# Minibinder design against a Burkholderiales universal stress protein

A phenylalanine on one of the target's helices stood out at this site, where the second and third helices of a 93-residue minibinder both rested against it. The target was a universal stress protein from Burkholderiales.

Target sequence: MYEHLLVPVDGSELSNKAIEHSIGLAKMLGASITGFTAEPPLPVLVVEQAAVAYDVATFQEHEKRCEAHAREILEAFAARAKEAGVHFDGQFMITDNVQQGIVDTARKQGCDLIVMATHGRHGLDALIHGSLAKSVLAHSQVPLLILH

Starting binder sequence: NDDDDNDSDLKGFKASIDAEEIAAMVARLAVAIPEIEELLKDPNLAPSIRKALENMLKLGKLTRRRLKKGRGVAASYAQGEALIKGLEAIKAQ

Predicted complex (target, then binder):
């Protein structure tokens, strides 16, 4: 049934919960995991009469930081999956539309389940992560497993 | 040559941008770059706008070249989107 899981991660304690549960589930199912993370782009400064474009050096420095941070997150996930004998592939984007990145990556990689964690009912983090999960649910063509 | 292919966990790390998306962005940049060049022909541009367009041109050419080579795809694709959006905003004024 479920053979290929998409698991979005951001390096937070919440995404660590998704990592642990998804690995356990994949091991039970004999499934593989695509880990996915999204890094923010450089802010677009839009003023009424001009857009500001960053120079090449600023773009390249941001790229380096995004790739390093994404690698750090995905390597930690890959190490946990390897330890459990679960096949893992890491994917990333630089985007401010995280929900679309998740849904599109699941489709492109042939994932048949998305596994996300969300906070309970407390704090600003619960509103932010709950909003992402609701948005993924609204746009996903595959089932969504919500961990809370 | 034995560059980083021996450490596939680190090299299996991929941008979630497929070949069709790359080709589409390359095509959009091929249209945008001449538009920026044409805008730069205006001698009456405010200096700040001229500088922004010059940076957009340099970044646009770099981004197109990198996408055609499959280098830095995640960052280059995001930059292409930002450049197209910025150009449309300038043109709408």
């Amino acid at each position: 049934m479920y053979e290929h899981l998409l698991v979005p991660v951001d390096g937070s304690e919440l995404s660590n919960k998704a990592i642990e549960h998804s690995i356990g589930l994949a091991k039970m199912l004999g499934a593989s995991i695509t880990g996915f993370t999204a890094e923010p782009p450089l802010p677009v400064l839009v003023v009424e009469q001009a857009a500001v474009a960053y120079d090449v050096a600023t773009f390249q420095e941001h790229e380096k930081r995004c790739e390093a941070h994404a690698r750090e997150i995905l390597e930690a996930f890959a190490a946990r999956a390897k330890e459990a004998g679960v096949h893992f592939d890491g994917q990333f984007m630089i985007t401010d539309n995280v929900q679309q990145g998740i849904v599109d990556t699941a489709r492109k990689q042939g994932c048949d389940l998305i596994v996300m964690a969300t906070h309970g009912r407390h704090g600003l983090d619960a509103l932010i992560h709950g909003s992402l999960a609701k948005s993924v649910l609204a746009h996903s063509q595959v089932p969504l497993l919500i961990l809370h | 040559n034995d560059d980083d292919d021996n450490d596939s966990d680190l090299k299996g790390f991929k941008a979630s941008i497929d070949a069709e998306e790359i080709a589409a962005m390359v095509a959009r940049l091929a249209v945008a770059i001449p538009e920026i060049e044409e805008l730069l022909k205006d001698p009456n541009l405010a200096p700040s706008i001229r500088k922004a367009l010059e940076n957009m041109l340099k970044l646009g050419k770099l981004t197109r070249r990198r996408l055609k080579k499959g280098r830095g795809v995640a960052a280059s694709y995001a930059q292409g989107e930002a450049l197209i959006k910025g150009l449309e905003a300038i043109k709408a004024q």

That phenylalanine was target F59. Elsewhere, the binder's N-terminal loop paired backbone to backbone with a target strand at G90 and F92. All structures and outcomes here came from computation, and none was measured in the laboratory.

Each design made one change to the best design so far, and changes were carried forward only where stated.

1. S was changed to Y at binder position 16. This loop serine had paired with the backbone of target F92, touched M93, and hydrogen-bonded to T105 and K108. The change was predicted to impair binding severely. Tyrosine retained only contact with target K108, and a new salt bridge from binder D18 to that lysine did not compensate. The ring was probably too bulky to let the loop lie against the strand.

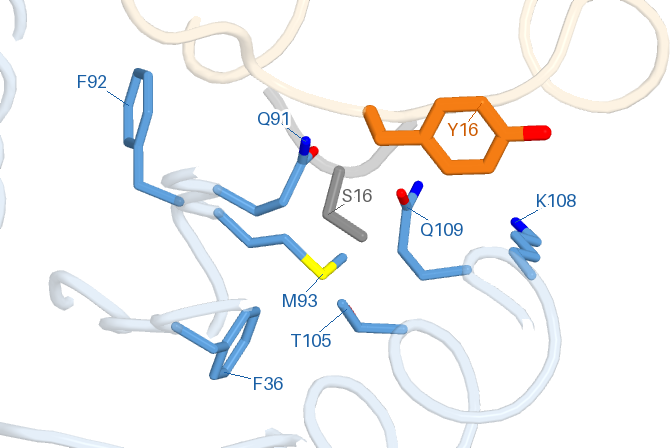
S to Y at position 16 near target F92, M93, T105 and K108, with the old side chain gray, the new one orange and target residues blue. Dashes in these pictures mark polar contacts in a single prediction; some don't hold up in repeat predictions, and the text doesn't count them.

2. A to M at position 74 replaced a third-helix alanine that sat against target F92 and I94. Predicted binding was greatly reduced. The methionine could not be placed reliably, so the cause is uncertain, but the spot may have room for little more than a methyl group.

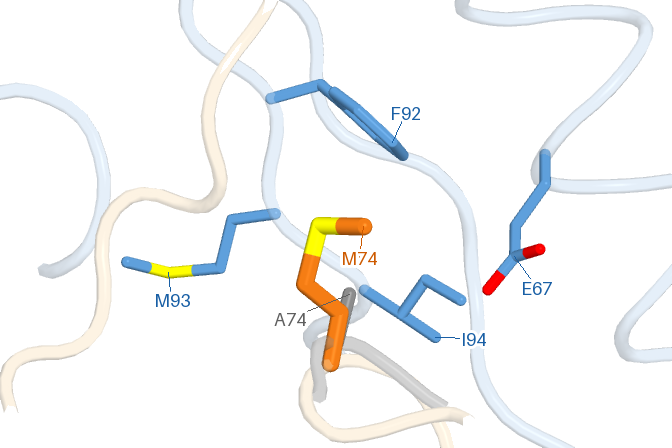
A to M at position 74, with target E67, F92, M93 and I94.

3. S to Y at position 76 enlarged a third-helix residue that only grazed target F59. This was expected to hurt. Tyrosine met F59 and hydrogen-bonded to target Q60, but the salt bridge between binder R66 and target E63 disappeared. Accommodating the ring may have cost more than its contacts returned.

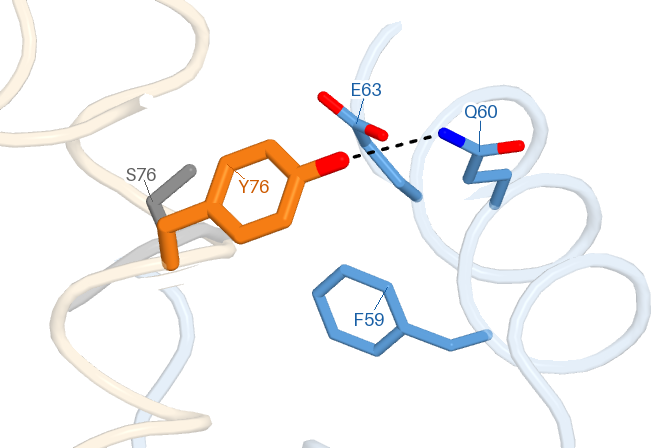
S to Y at position 76, with target F59, Q60 and E63.

4. T to N at position 63 altered a second-helix residue with no consistent target contact. The change was predicted to improve binding and was carried forward. Asparagine lay against target F59, perhaps because its flat amide could approach the ring more readily than the branched threonine could.

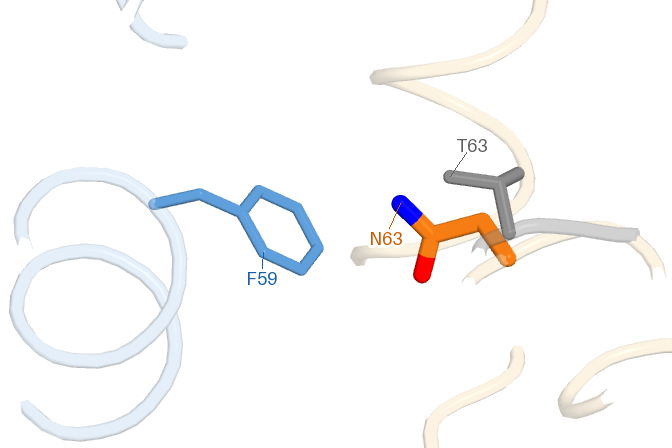
T to N at position 63, beside target F59.

5. A to E at position 82 lengthened a third-helix residue that just brushed target V44. Predicted binding was improved, and E82 joined N63 in the best design so far. Glutamate rested on target P41 and P43 and hydrogen-bonded to the V44 backbone, despite the nearby negative charge of target D96. Binder S48, I49 and A52 also gained contacts along target A50 to V52. The longer polar side chain probably bridged a gap to the proline-containing loop.

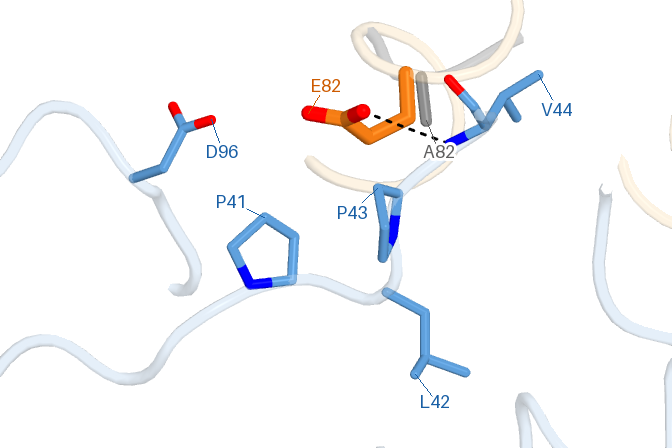
A to E at position 82, with target P41, P43, V44 and D96.

6. S to K at position 8 replaced a loop serine that hydrogen-bonded to target E63. Predicted binding was essentially unchanged. Lysine found no lasting partner, suggesting that the serine's bond had contributed little.

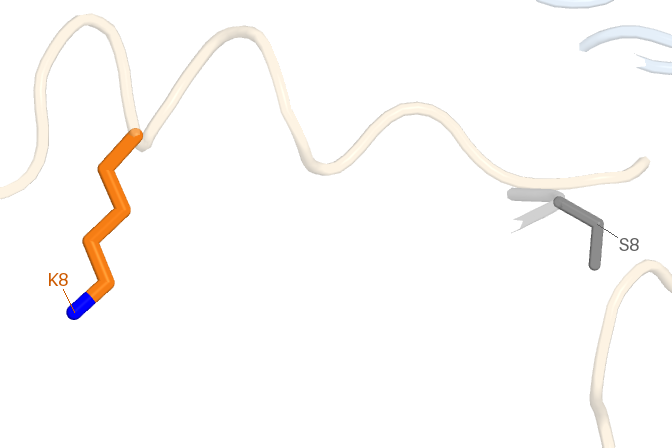
S to K at position 8, with the old binder overlaid on the new pose and no target residue near enough to draw.

7. G to K at position 72 added a side chain to the loop before the third helix, where glycine had skimmed target E63. This was expected neither to help nor to hurt. Lysine leaned on E63 and formed a salt bridge with target E67, while binder A75 lost contact with target F59. The gain and loss may have cancelled.

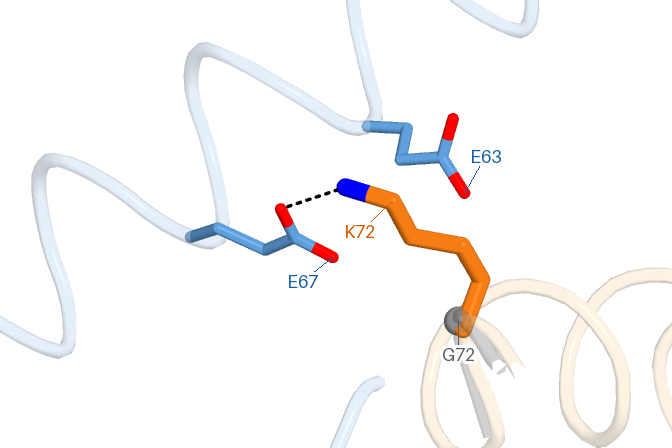
G to K at position 72, with target E63 and E67.

8. K to S at position 11 shortened a loop residue in marginal contact with target R71. Predicted binding stayed about the same. Serine made no regular contact, so neither residue appeared to add much to the interface.

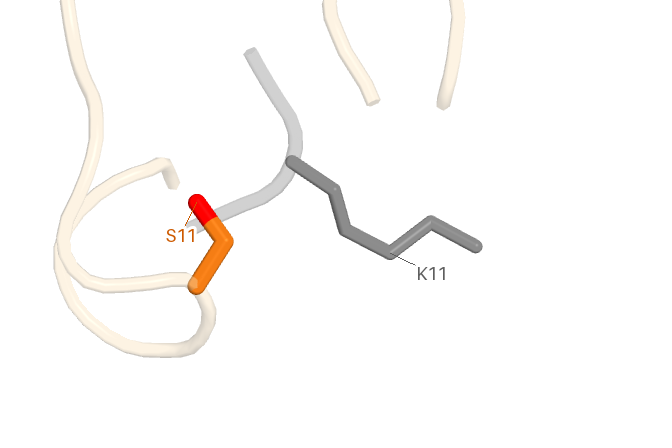
K to S at position 11, with the old binder overlaid on the new pose and no target residue within drawing range.

9. I to E at position 49 put a charge on the second helix, where isoleucine had lain along target Q49, A50 and A51. The change left predicted binding about level. Glutamate kept only the Q49 contact, while binder E82 settled against target V44, possibly offsetting the lost packing.

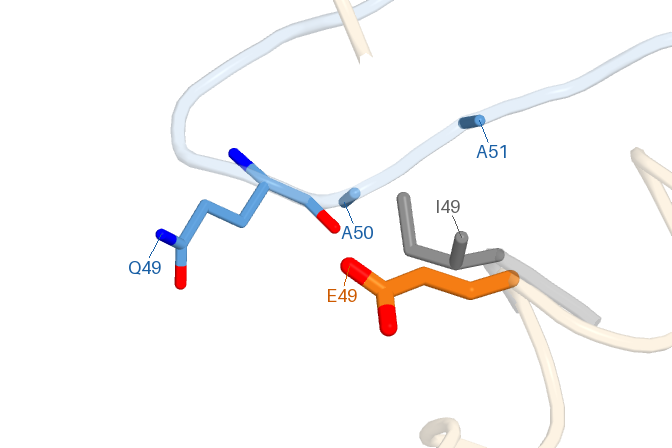
I to E at position 49, with target Q49, A50 and A51.

10. R to H at position 64 exchanged a second-helix residue that had no stable hold on the target. Predicted binding was effectively unchanged. Histidine also stayed out of contact, as would be expected outside the interface.

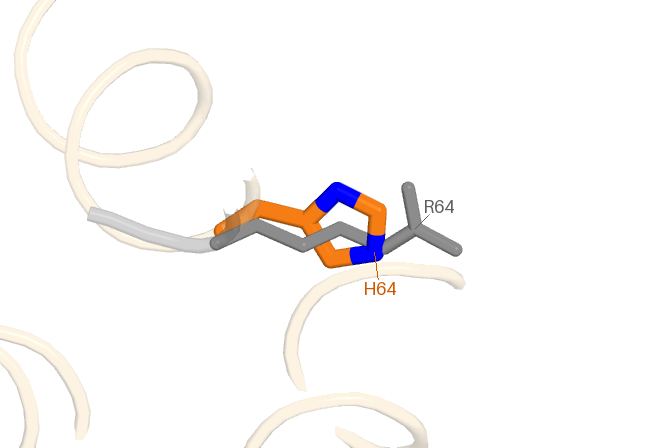
R to H at position 64, with no target residue close enough to show.

11. S to Y at position 8 placed an aromatic ring where serine had hydrogen-bonded to target E63. No appreciable effect on binding was predicted. Like lysine earlier, tyrosine made no persistent contact, further evidence that this hydrogen bond was dispensable.

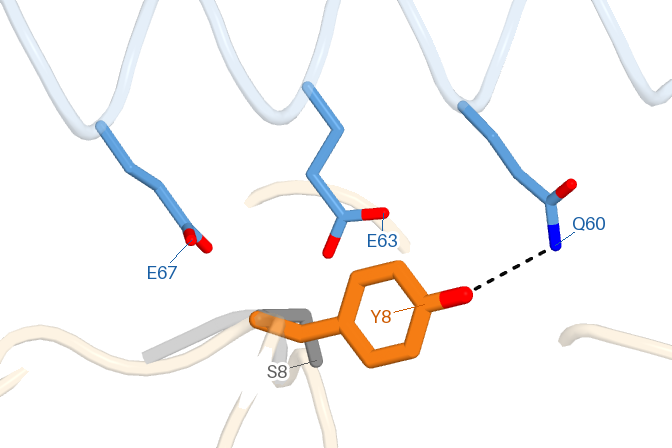
S to Y at position 8, with target Q60, E63 and E67.

12. E to F at position 82 removed the glutamate that touched target P41 and P43 and bonded to the V44 backbone. The change was predicted to diminish binding. Phenylalanine contacted target P43, V44, Y54 and F59, but gave up P41 and the hydrogen bond. Although other contacts formed elsewhere, binder S48 and A52 lost theirs with target A51 and V52. The ring may have pushed that strand away from the second helix.

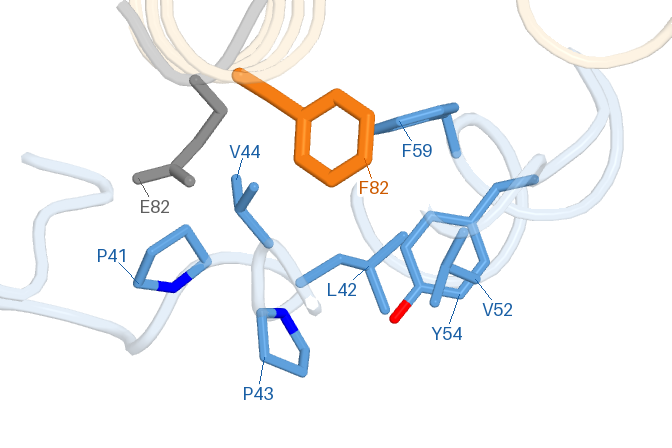
E to F at position 82, with target P41, P43, V44, Y54 and F59.

13. F to V at position 13 shrank a loop residue that lay against target L74, E75, A78 and G90. Predicted binding held roughly steady. Valine touched target L74 and F92. Binder L62 gained contact with target F59, and binder E82 lost its bond to target V44. A smaller hydrophobic group seemed sufficient for this patch.

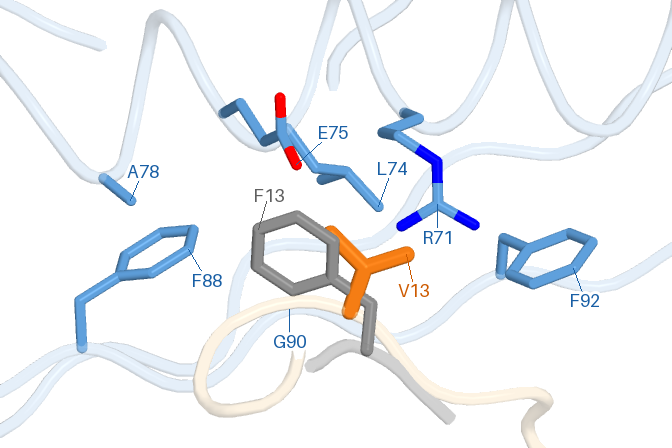
F to V at position 13, with target L74, E75, A78, G90 and F92.

14. G to S at position 72 replaced the loop glycine that lightly touched target E63. The substitution was predicted to impair binding. Serine touched E63 just as lightly, while binder E82 lost its bond to target V44 and binder Q93 its packing against target E48. These contacts did not clearly explain the result, since lysine was tolerated here and design 13 had lost the same bond without penalty.

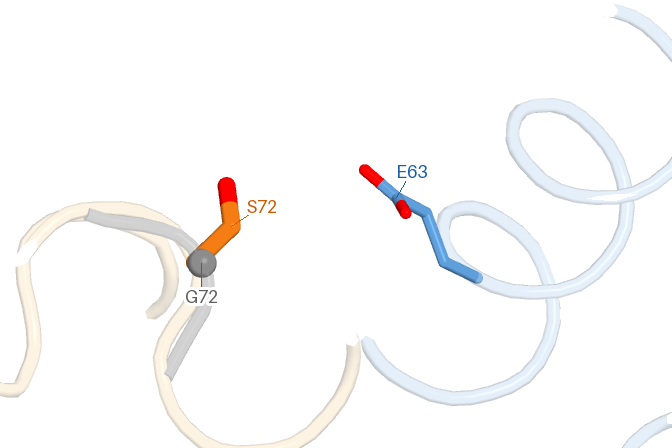
G to S at position 72, beside target E63.

15. L to V at position 83 trimmed a third-helix residue at the fringe of target V44. Predicted binding was little changed, and valine was similarly peripheral. Binder L62 gained contact with target V56 and F59, and binder Q79 bonded to the backbone of target L42, while binder M56 left target A53. These shifts apparently balanced.

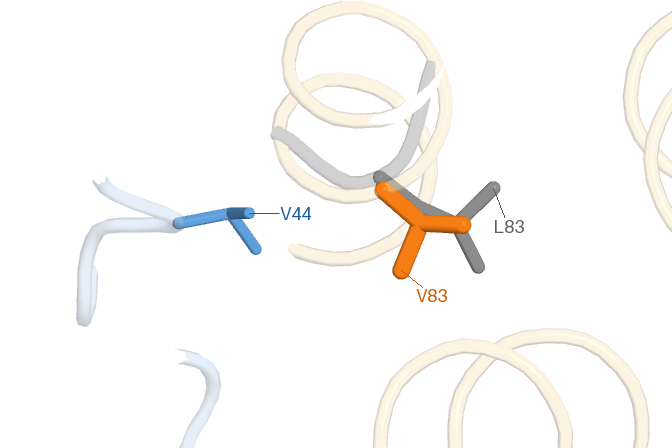
L to V at position 83, beside target V44.

16. E to Q at position 82 neutralized the residue that rested on target P41 and P43, bonded to V44 and lay near D96. This was expected to make no real difference. Glutamine kept the proline contacts and hydrogen-bonded to D96 instead of V44. Together with the alanine and phenylalanine results, this suggested that length and polarity mattered more than charge.

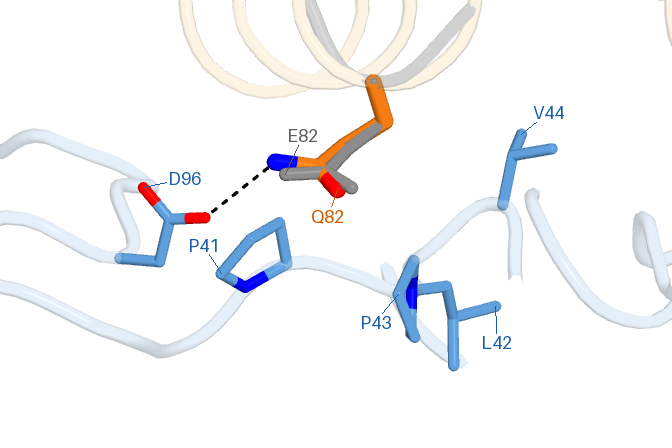
E to Q at position 82, with target P41, P43, V44 and D96.

17. Q to V at position 93 changed the binder's C-terminal residue, which touched target E48 and hydrogen-bonded to its backbone. Predicted binding remained much as before. Valine contacted target E48 and Q49, binder I90 reached target A51, and binder E82 lost its bond to target V44. Added packing may have made up for the missing hydrogen bonds.

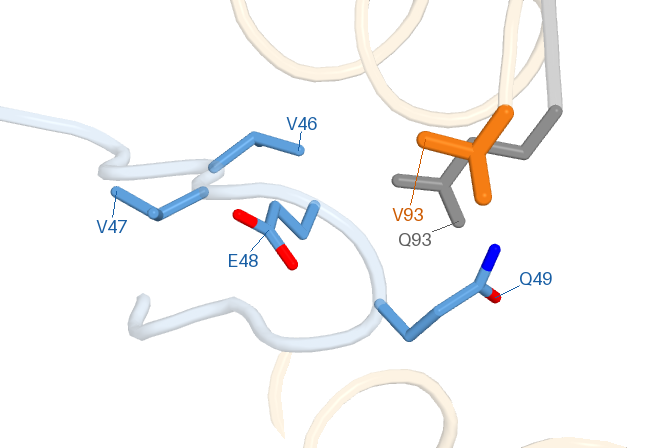
Q to V at position 93, with target V46, V47, E48 and Q49.

Design 5 was the best overall, combining T to N at position 63 with A to E at position 82. Its predicted binding was greatly improved over the start, and its interface was modelled with confidence.

Final binder sequence: NDDDDNDSDLKGFKASIDAEEIAAMVARLAVAIPEIEELLKDPNLAPSIRKALENMLKLGKLNRRRLKKGRGVAASYAQGEELIKGLEAIKAQ

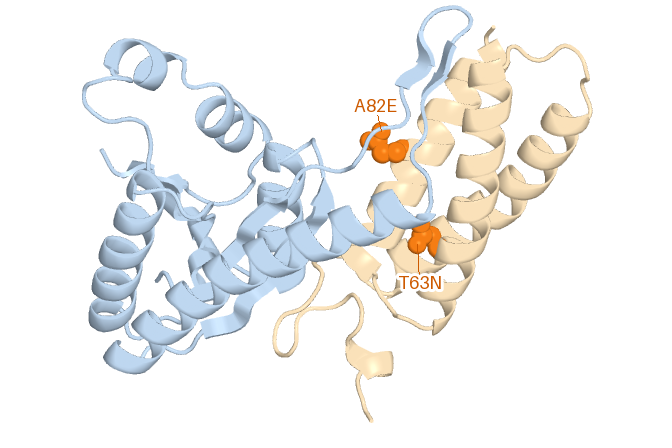
The whole final complex, with the target pale blue, the binder pale orange and the changed side chains N63 and E82 as orange spheres.

For this target, the predictions favored a binder that surrounded target F59 with L59, N63, A75 and Q79, with asparagine preferred to threonine at 63 and binder R66 paired with target E63 nearby. They also favored a long polar side chain, E or Q, at position 82 against target P41 and P43. Along the target strand from F92 to I94, small residues were preferred: serine at 16 with its backbone pairing intact, and alanine at 74. Either F or V served as the hydrophobic residue at 13, and positions 8, 11, 49, 64, 83 and 93 tolerated the changes tried. The predictions argued most strongly against bulk at 16 and 74, and also against tyrosine at 76, phenylalanine at 82 and serine at 72.